The target was a PIN domain-containing protein from the Rhizobium/Agrobacterium group.

Target sequence: MSHLPFLDTNIFIYAFLDDERSSKAQEIVSKPYVTSVQAFNEFASVVRRKWPQKWGEIRRSLDGLRRMAVTVVELDVQLNASAVDLVDKYNFAFYDALMVAAALEAESTVFLSEDMHDGLTVDGRMKIVNPFTARLHA

Starting nanobody (VHH) binder, numbered sequentially: EVQLVESGGGVVQPGGSLRLSCAASGFTLGSREMAWYRQAAGIERELIASIASFGETYYVDSVKGRFTISRDNSENTMYLQMNSLRAEDTGLYYCARFRVSLFFEWYWGQGTLVTVSS

A model of the two together, with the target as the first chain:
């Protein structure tokens, strides 16, 4: 099993913004992690569209993110099929299901994301955690 | 000017040990996130060990239990102690410092060669 967290796209996005969540996101991406090629695709698309950074800057960010990733799960037909099963089972949005499927393939036990059901356990073996929630420790 | 200089590489037999050093100048190591990467011929650099701001360490499975990353802030130097070396550990070893701001900023040494052969 992987002891490294799987990171969803929004973690990467917040790491490069001037946002209240940026400090936490930067801490997370400065340690080794697991992710999917899909997260990098979504990062590039979102950042280019919403903040018209030059492709050179986006490339530098992607290169750095890739270097810290221990595993980057590739996209294939089997992963696509697993995502469909997860949508059917958990009612995830499709690209969220794809990311969860990738994390399960990597055998991650923790999935970090802001915009999914914090605390949900998937297939009895992986917990979705919102790392930006301060309330969980009171 | 930020500079990282690796040393301590060499030729060693399987089962042997080496200690790599990464001397930093132009910044204080302090509690900065730093790492060791390895590049075998024809392969991209791969992360092998890292040390985070509070001393938390990570090792890839292939070196866990054999390699130890550490730093000595009084000498402004990071180390990689490599024990029980294997042929597949052969490669160019880079130390790296990185910082996340508007993008990943990476600072690399020039590398030190480790050759494990019988």
């Amino acid at each position: 099993m992987s002891h490294l967290p799987f990171l969803d796209t929004n973690i990467f996005i917040y790491a490069f913004l001037d946002d209240e969540r940026s400090s936490k996101a930067q801490e997370i991406v400065s340690k080794p992690y697991v992710t999917s090629v899909q997260a990098f695709n979504e990062f590039a698309s979102v950042v280019r569209r919403k903040w018209p950074q030059k492709w050179g800057e986006i490339r530098r960010s992607l290169d750095g993110l890739r270097r810290m990733a221990v595993t980057v799960v590739e996209l294939d037909v089997q992963l696509n099929a697993s995502a469909v099963d997860l949508v059917d089972k958990y009612n995830f949005a499709f690209y969220d299901a794809l990311m969860v499927a990738a994390a399960l393939e990597a055998e991650s036990t923790v999935f970090l994301s802001e915009d999914m059901h914090d605390g949900l356990t998937v297939d009895g073996r992986m917990k979705i955690v919102n790392p930006f929630t301060a309330r969980l420790h009171a | 000017e930020v500079q990282l200089v690796e040393s301590g590489g060499g030729v060693v037999q399987p089962g042997g040990s080496l200690r790599l050093s990464c001397a930093a100048s132009g910044f204080t190591l302090g509690s900065r996130e730093m790492a060791w990467y390895r590049q075998a011929a024809g392969i991209e650099r791969e992360l092998i060990a890292s040390i985070a701001s509070f001393g938390e360490t990570y090792y890839v499975d292939s070196v866990k239990g054999r390699f130890t990353i550490s730093r000595d802030n009084s000498e402004n130097t990071m180390y990689l102690q490599m024990n029980s070396l294997r042929a597949e550990d052969t490669g160019l070893y880079y130390c790296a410092r990185f910082r996340v701001s508007l993008f990943f900023e990476w600072y690399w040494g020039q590398g030190t060669l480790v050759t494990v052969s019988s």

Nothing was measured in a laboratory; all structures and outcomes are computational predictions.

Trial 1 made F54D in the binder's CDR2, where Phe54 had no consistent target contact. The variant was a far better predicted binder and became the parent sequence. Asp54 formed a salt bridge with target Lys31, probably reinforcing the one from binder Glu56.

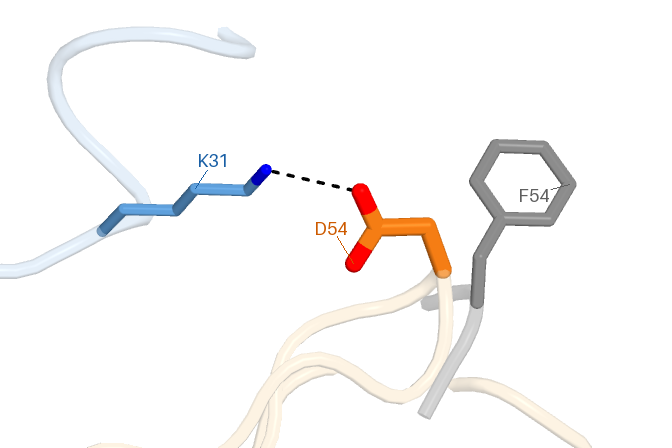
F54D beside target Lys31, with the old side chain in gray, the new one in orange and the target in blue. These views use one predicted model apiece and draw its polar contacts as dashes; a bond that most other predictions lack is treated as absent in the text.

Trial 2 made E33Y in CDR1, where Glu33 rested against target Ser30. The substitution was predicted to be highly deleterious. No reliable binding pose emerged, leaving no contacts to explain the loss.

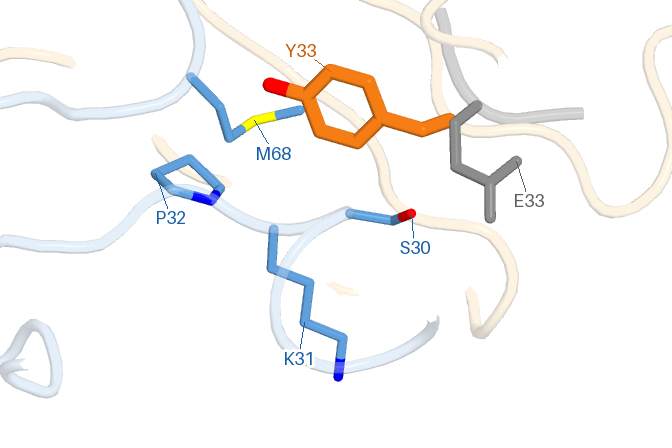
E33Y with target Ser30, Lys31, Pro32 and Met68.

Trial 3 combined R32Y, E33F and F103P. Binder Arg32 had no lasting contact, Glu33 touched target Ser30, and Phe103 in CDR3 grazed target Phe16 and Ser61. The variant scored far below the parent sequence. Phe33 spread across target Ser30, Lys31, Pro32 and Met68, but binder Tyr32 and Pro103 engaged little, and Leu47 and Glu56 lost packing. No single substitution could be blamed.

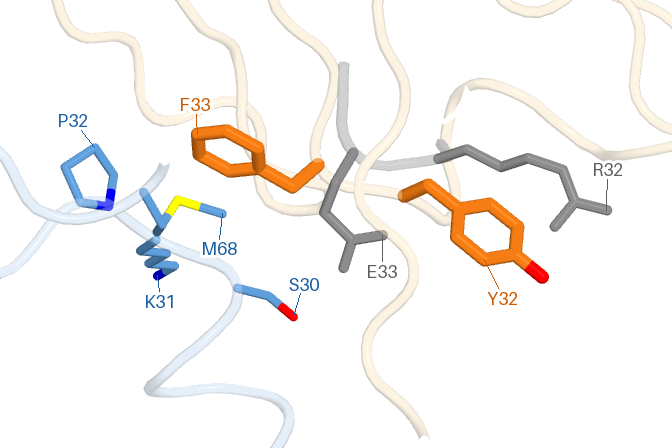
E33F and R32Y with target Ser30, Lys31, Pro32 and Met68.

Trial 4 tested E33F alone, again replacing the glutamate beside target Ser30. It was predicted to be neutral and was not kept. The ring made the same broad contacts, perhaps offset by binder Val100 leaving target Phe16 and Val29. Since a ring was tolerated, tyrosine's difficulty may have been its hydroxyl.

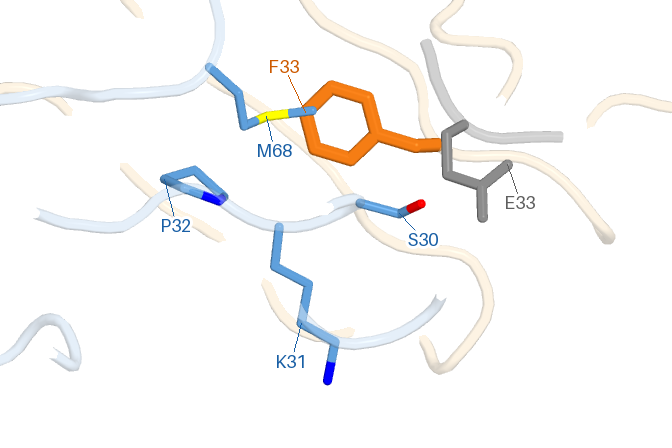
E33F with target Ser30, Lys31, Pro32 and Met68.

Trial 5 introduced F98L, E105Q and W106L in CDR3. Phe98 lay against target Ser30 and Met68, Glu105 had no stable partner, and Trp106 covered target Gly64, Arg67 and Met68. By the model, the variant was much less likely to bind. It could not be placed with confidence, possibly because two aromatic contacts had been removed together.

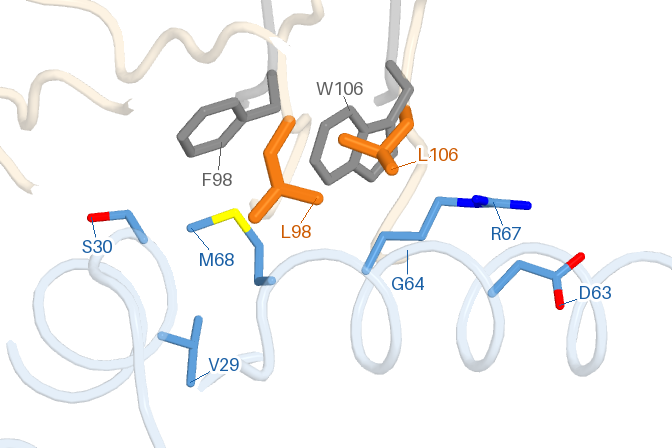
W106L and F98L with target Ser30, Gly64, Arg67 and Met68.

Trial 6 isolated W106L, removing the indole from target Gly64, Arg67 and Met68. This alone was predicted to be severely damaging. The pose was again uncertain. Glycine leaves a flat patch on a helix, which a broad ring probably covers better than leucine can.

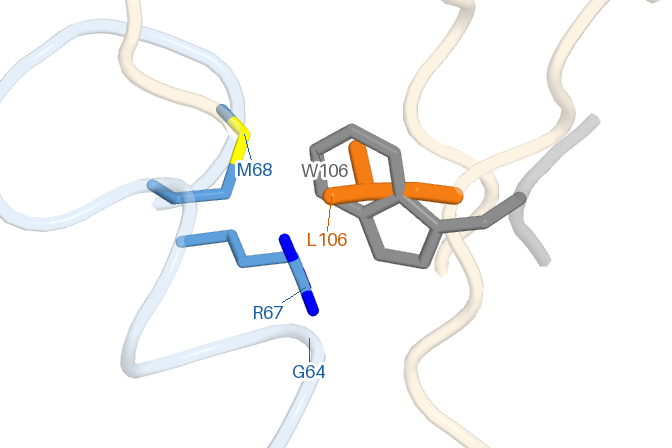
W106L with target Gly64, Arg67 and Met68.

Trial 7 made F104L in CDR3, where Phe104 contacted target Phe16, Gly64, Leu65 and Met68. The result was a far poorer predicted binder. No dependable pose was found, and leucine may have been too small for this hydrophobic site between helices.

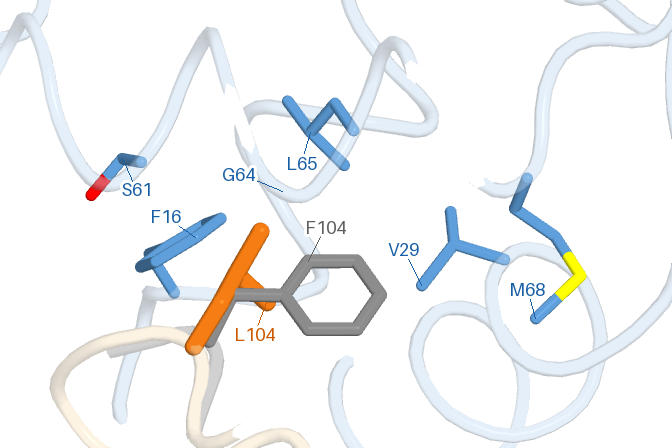
F104L with target Phe16, Gly64, Leu65 and Met68.

Trial 8, F98R, replaced the ring lying on target Ser30 and Met68. It scored far below the parent sequence. Arg98 hydrogen-bonded to target Gln26 and Ser30, but the binder shifted and CDR2 lost packing and the Asp54 salt bridge at target Lys31. The new polar contacts apparently did not compensate.

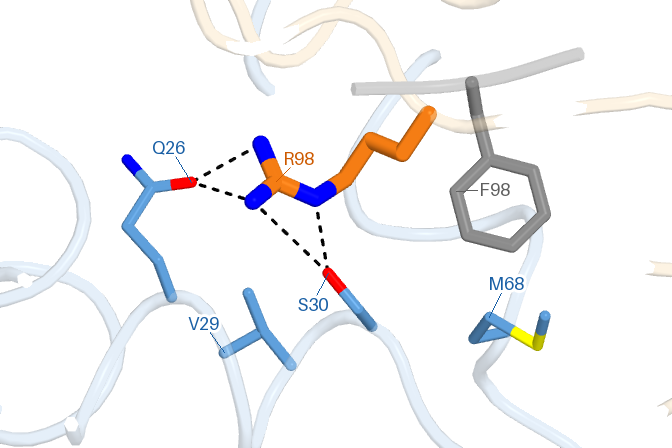
F98R with target Gln26, Val29, Ser30 and Met68.

Trial 9 combined E33F, R99D and F103P. Binder Glu33 touched target Ser30, Arg99 had no persistent contact, and Phe103 brushed target Phe16 and Ser61. The set was predicted to be beneficial, and all three joined F54D in the parent sequence. Phe33 made its broad contacts, Pro103 met target Phe16, and binder Phe104 additionally reached target Ala15, Phe43 and Ser61. Asp99 found no steady partner. Proline may have shaped the loop, or the charge change may have helped, but neither was tested alone.

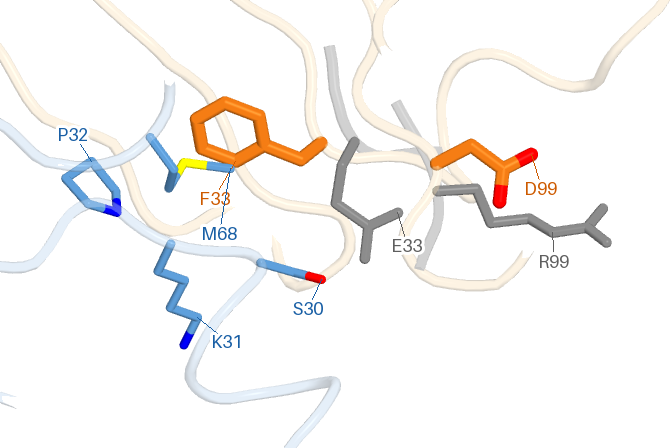
E33F and R99D with target Ser30, Lys31, Pro32 and Met68.

Trial 10 made V100W in CDR3, where the valine now touched only target Gln26. The model rated binding much less likely. The variant had no well-defined pose, suggesting too little room for tryptophan against this helix.

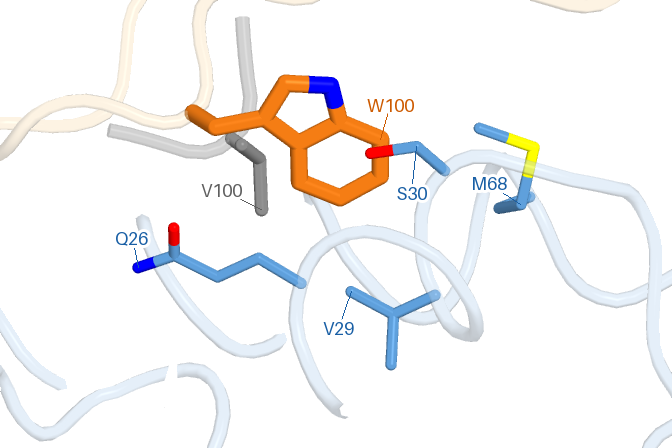
V100W laid onto the parent sequence's pose, with target Gln26, Val29, Ser30 and Met68.

Trial 11 revisited W106L, with Trp106 now hydrogen-bonding to the backbone of target Gly64 as well as covering Gly64, Arg67 and Met68. It was predicted to be strongly deleterious. Leu106 retained only target Arg67, consistent with a need for the indole's breadth and perhaps its hydrogen bond.

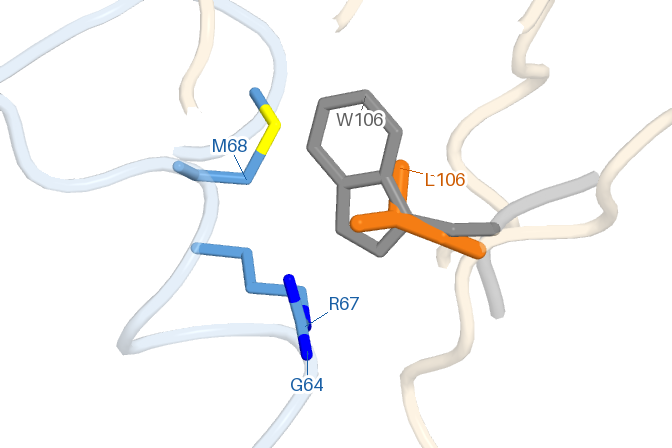
W106L beside target Gly64, Arg67 and Met68.

Trial 12 introduced A52D, E56K and F98D. Binder Ala52 and Glu56 both touched target Lys31, the latter with a salt bridge, while Phe98 lay on target Ser30 and Met68. The variant was a much poorer predicted binder, and its pose was unresolved. Repulsion between lysines and a carboxylate beside target Met68 were both plausible causes.

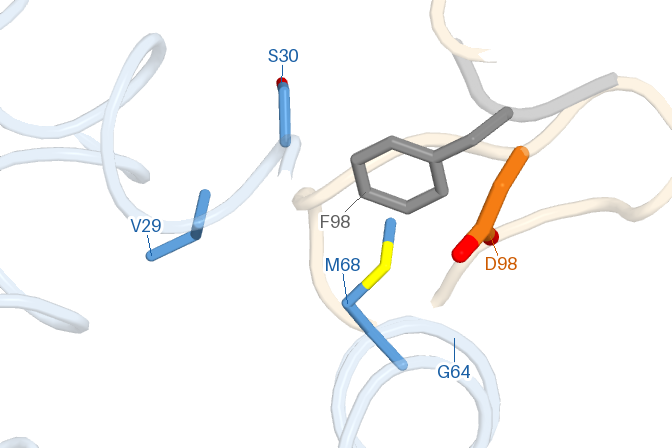
F98D laid onto the parent sequence's pose, with target Val29, Ser30, Gly64 and Met68.

Trial 13 made E56D, P103S and F104L. Binder Glu56 paired with target Lys31, Pro103 touched target Phe16, and Phe104 sat among target Ala15, Phe16, Phe43, Ser61, Gly64 and Leu65. The combination was predicted to be very damaging. Asp56 kept the salt bridge, whereas Ser103 only skimmed target Ser61 and Leu104 held just target Ser61 and Leu65. Lost CDR3 packing was the likelier cause, in line with trial 7.

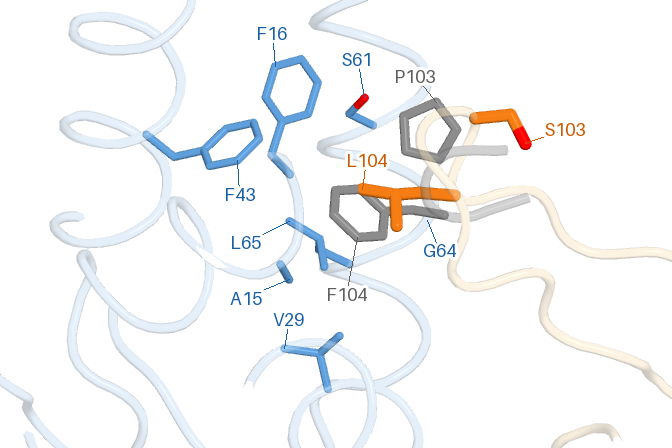
F104L and P103S with target Ala15, Phe16, Phe43, Ser61 and Leu65.

Trial 14 combined V100I, F104I and W106L, altering the residues on target Gln26, in the target's Phe43 pocket and over target Gly64, respectively. It scored far below the parent sequence. Ile100 gained target Phe16 and Val29, but Ile104 missed target Ala15 and Phe43, and Leu106 lost target Met68 and the hydrogen bond. Added aliphatic contacts seemingly could not replace the rings.

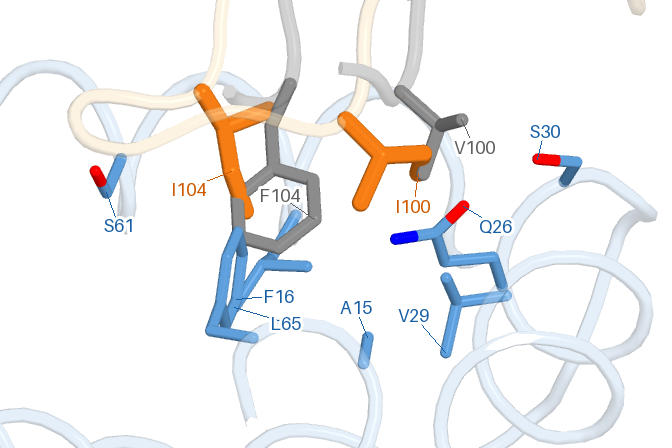
F104I and V100I with target Ala15, Phe16, Gln26, Val29, Ser61 and Leu65.

Trial 15, F33L, replaced the ring spanning target Ser30, Lys31, Pro32 and Met68. It was predicted to be tolerated, scoring about level with the parent sequence, and was not adopted. Leu33 touched only target Met68, implying that the ring's wider contacts added little.

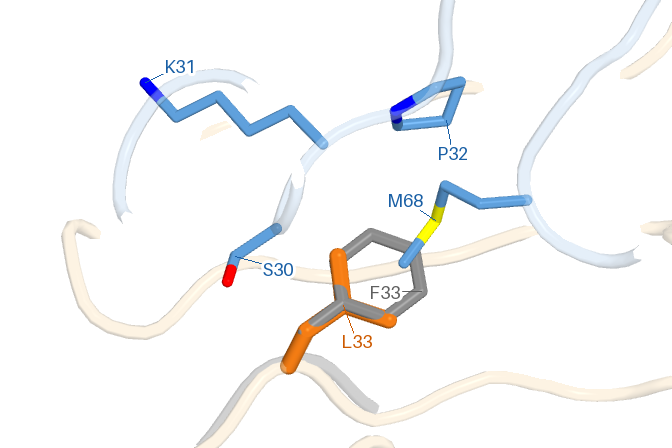
F33L with target Ser30, Lys31, Pro32 and Met68.

Trial 16 made F33H, Y58V and F104Q. Binder Phe33 covered the patch around target Ser30, Tyr58 in CDR2 rested on target loop residues Leu4, Pro32 and Val70, and Phe104 filled the pocket. By the model, this variant was far less likely to bind. It lacked a credible pose; a polar amide in the hydrophobic pocket may have contributed, though the effects were not separated.

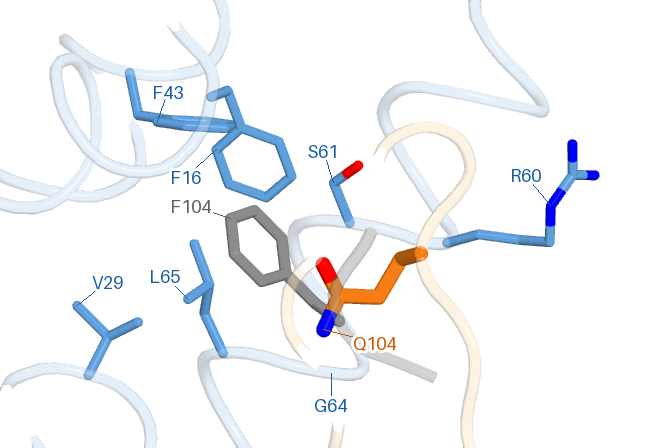
F104Q with target Phe16, Phe43, Ser61 and Leu65.

Trial 17, F104Y, added a hydroxyl to the ring seated among target Ala15, Phe16, Phe43 and Leu65. The prediction was strongly deleterious. Tyr104 hydrogen-bonded to the backbone of target Phe12, but it and binder Pro103 both lost target Phe16. Burying the hydroxyl probably cost more than the bond returned.

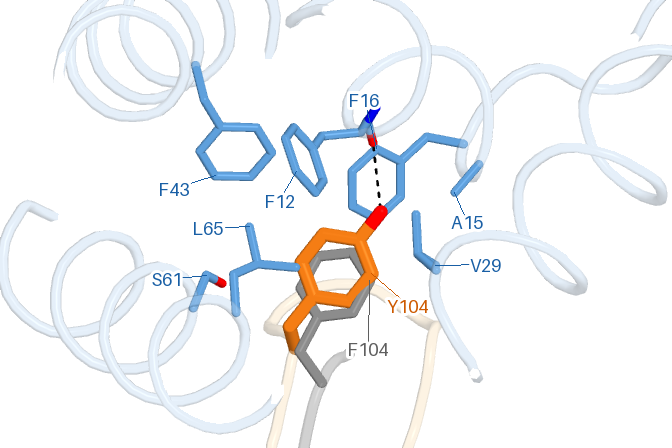
F104Y with target Phe12, Ala15, Phe16, Phe43 and Leu65.

Trial 18 made F33T, removing the ring from target Ser30, Lys31, Pro32 and Met68. The substitution was predicted to be advantageous and was kept. Thr33 hydrogen-bonded to the backbone of target Ser30. In the binder framework, Leu47 regained target Pro32, while Tyr37 lost its packing against target Arg67. A small hydrogen-bonding side chain appeared to suit this site better than extra hydrophobic surface.

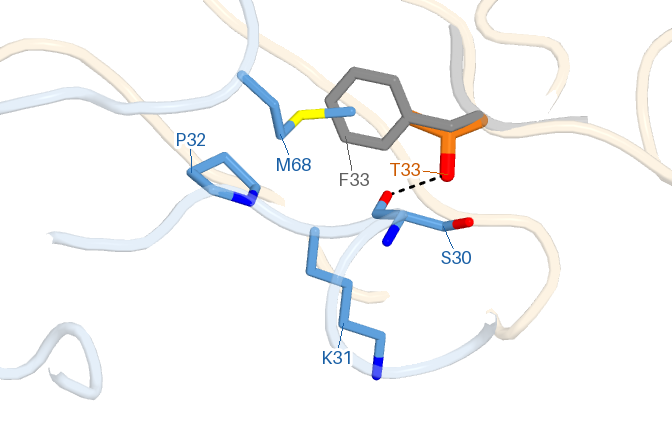
F33T with target Ser30, Lys31, Pro32 and Met68.

The best design overall carried E33T, F54D, R99D and F103P, and was a far better predicted binder than the starting nanobody.

Final sequence: EVQLVESGGGVVQPGGSLRLSCAASGFTLGSRTMAWYRQAAGIERELIASIASDGETYYVDSVKGRFTISRDNSENTMYLQMNSLRAEDTGLYYCARFDVSLPFEWYWGQGTLVTVSS

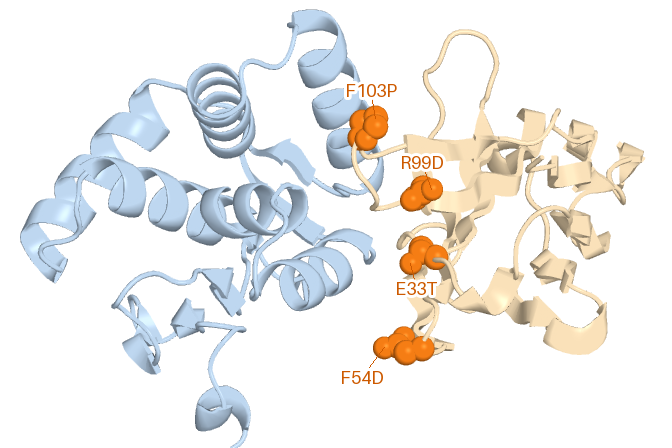
The final complex, with the target in pale blue, the binder in pale orange and side chains that differ from the start as orange spheres.

The predictions favored an interface carried by aromatic CDR3 residues: Phe104 in the pocket lined by target Ala15, Phe16, Phe43 and Leu65, Trp106 across target Gly64, Arg67 and Met68, and Phe98 against target Ser30 and Met68. They also favored acidic binder residues at 54 and 56 around target Lys31, with direct evidence only for Asp54, and threonine at 33 bonding to the target backbone. Binder Asp99 and Pro103 were supported only as part of a group, and Tyr58 contacted the target's loops but was never varied alone. The changes to avoid in the binder, by the model, were leucine at 104 or 106, tyrosine at 33 or 104, a charged residue at 98 and a side chain as bulky as tryptophan at 100.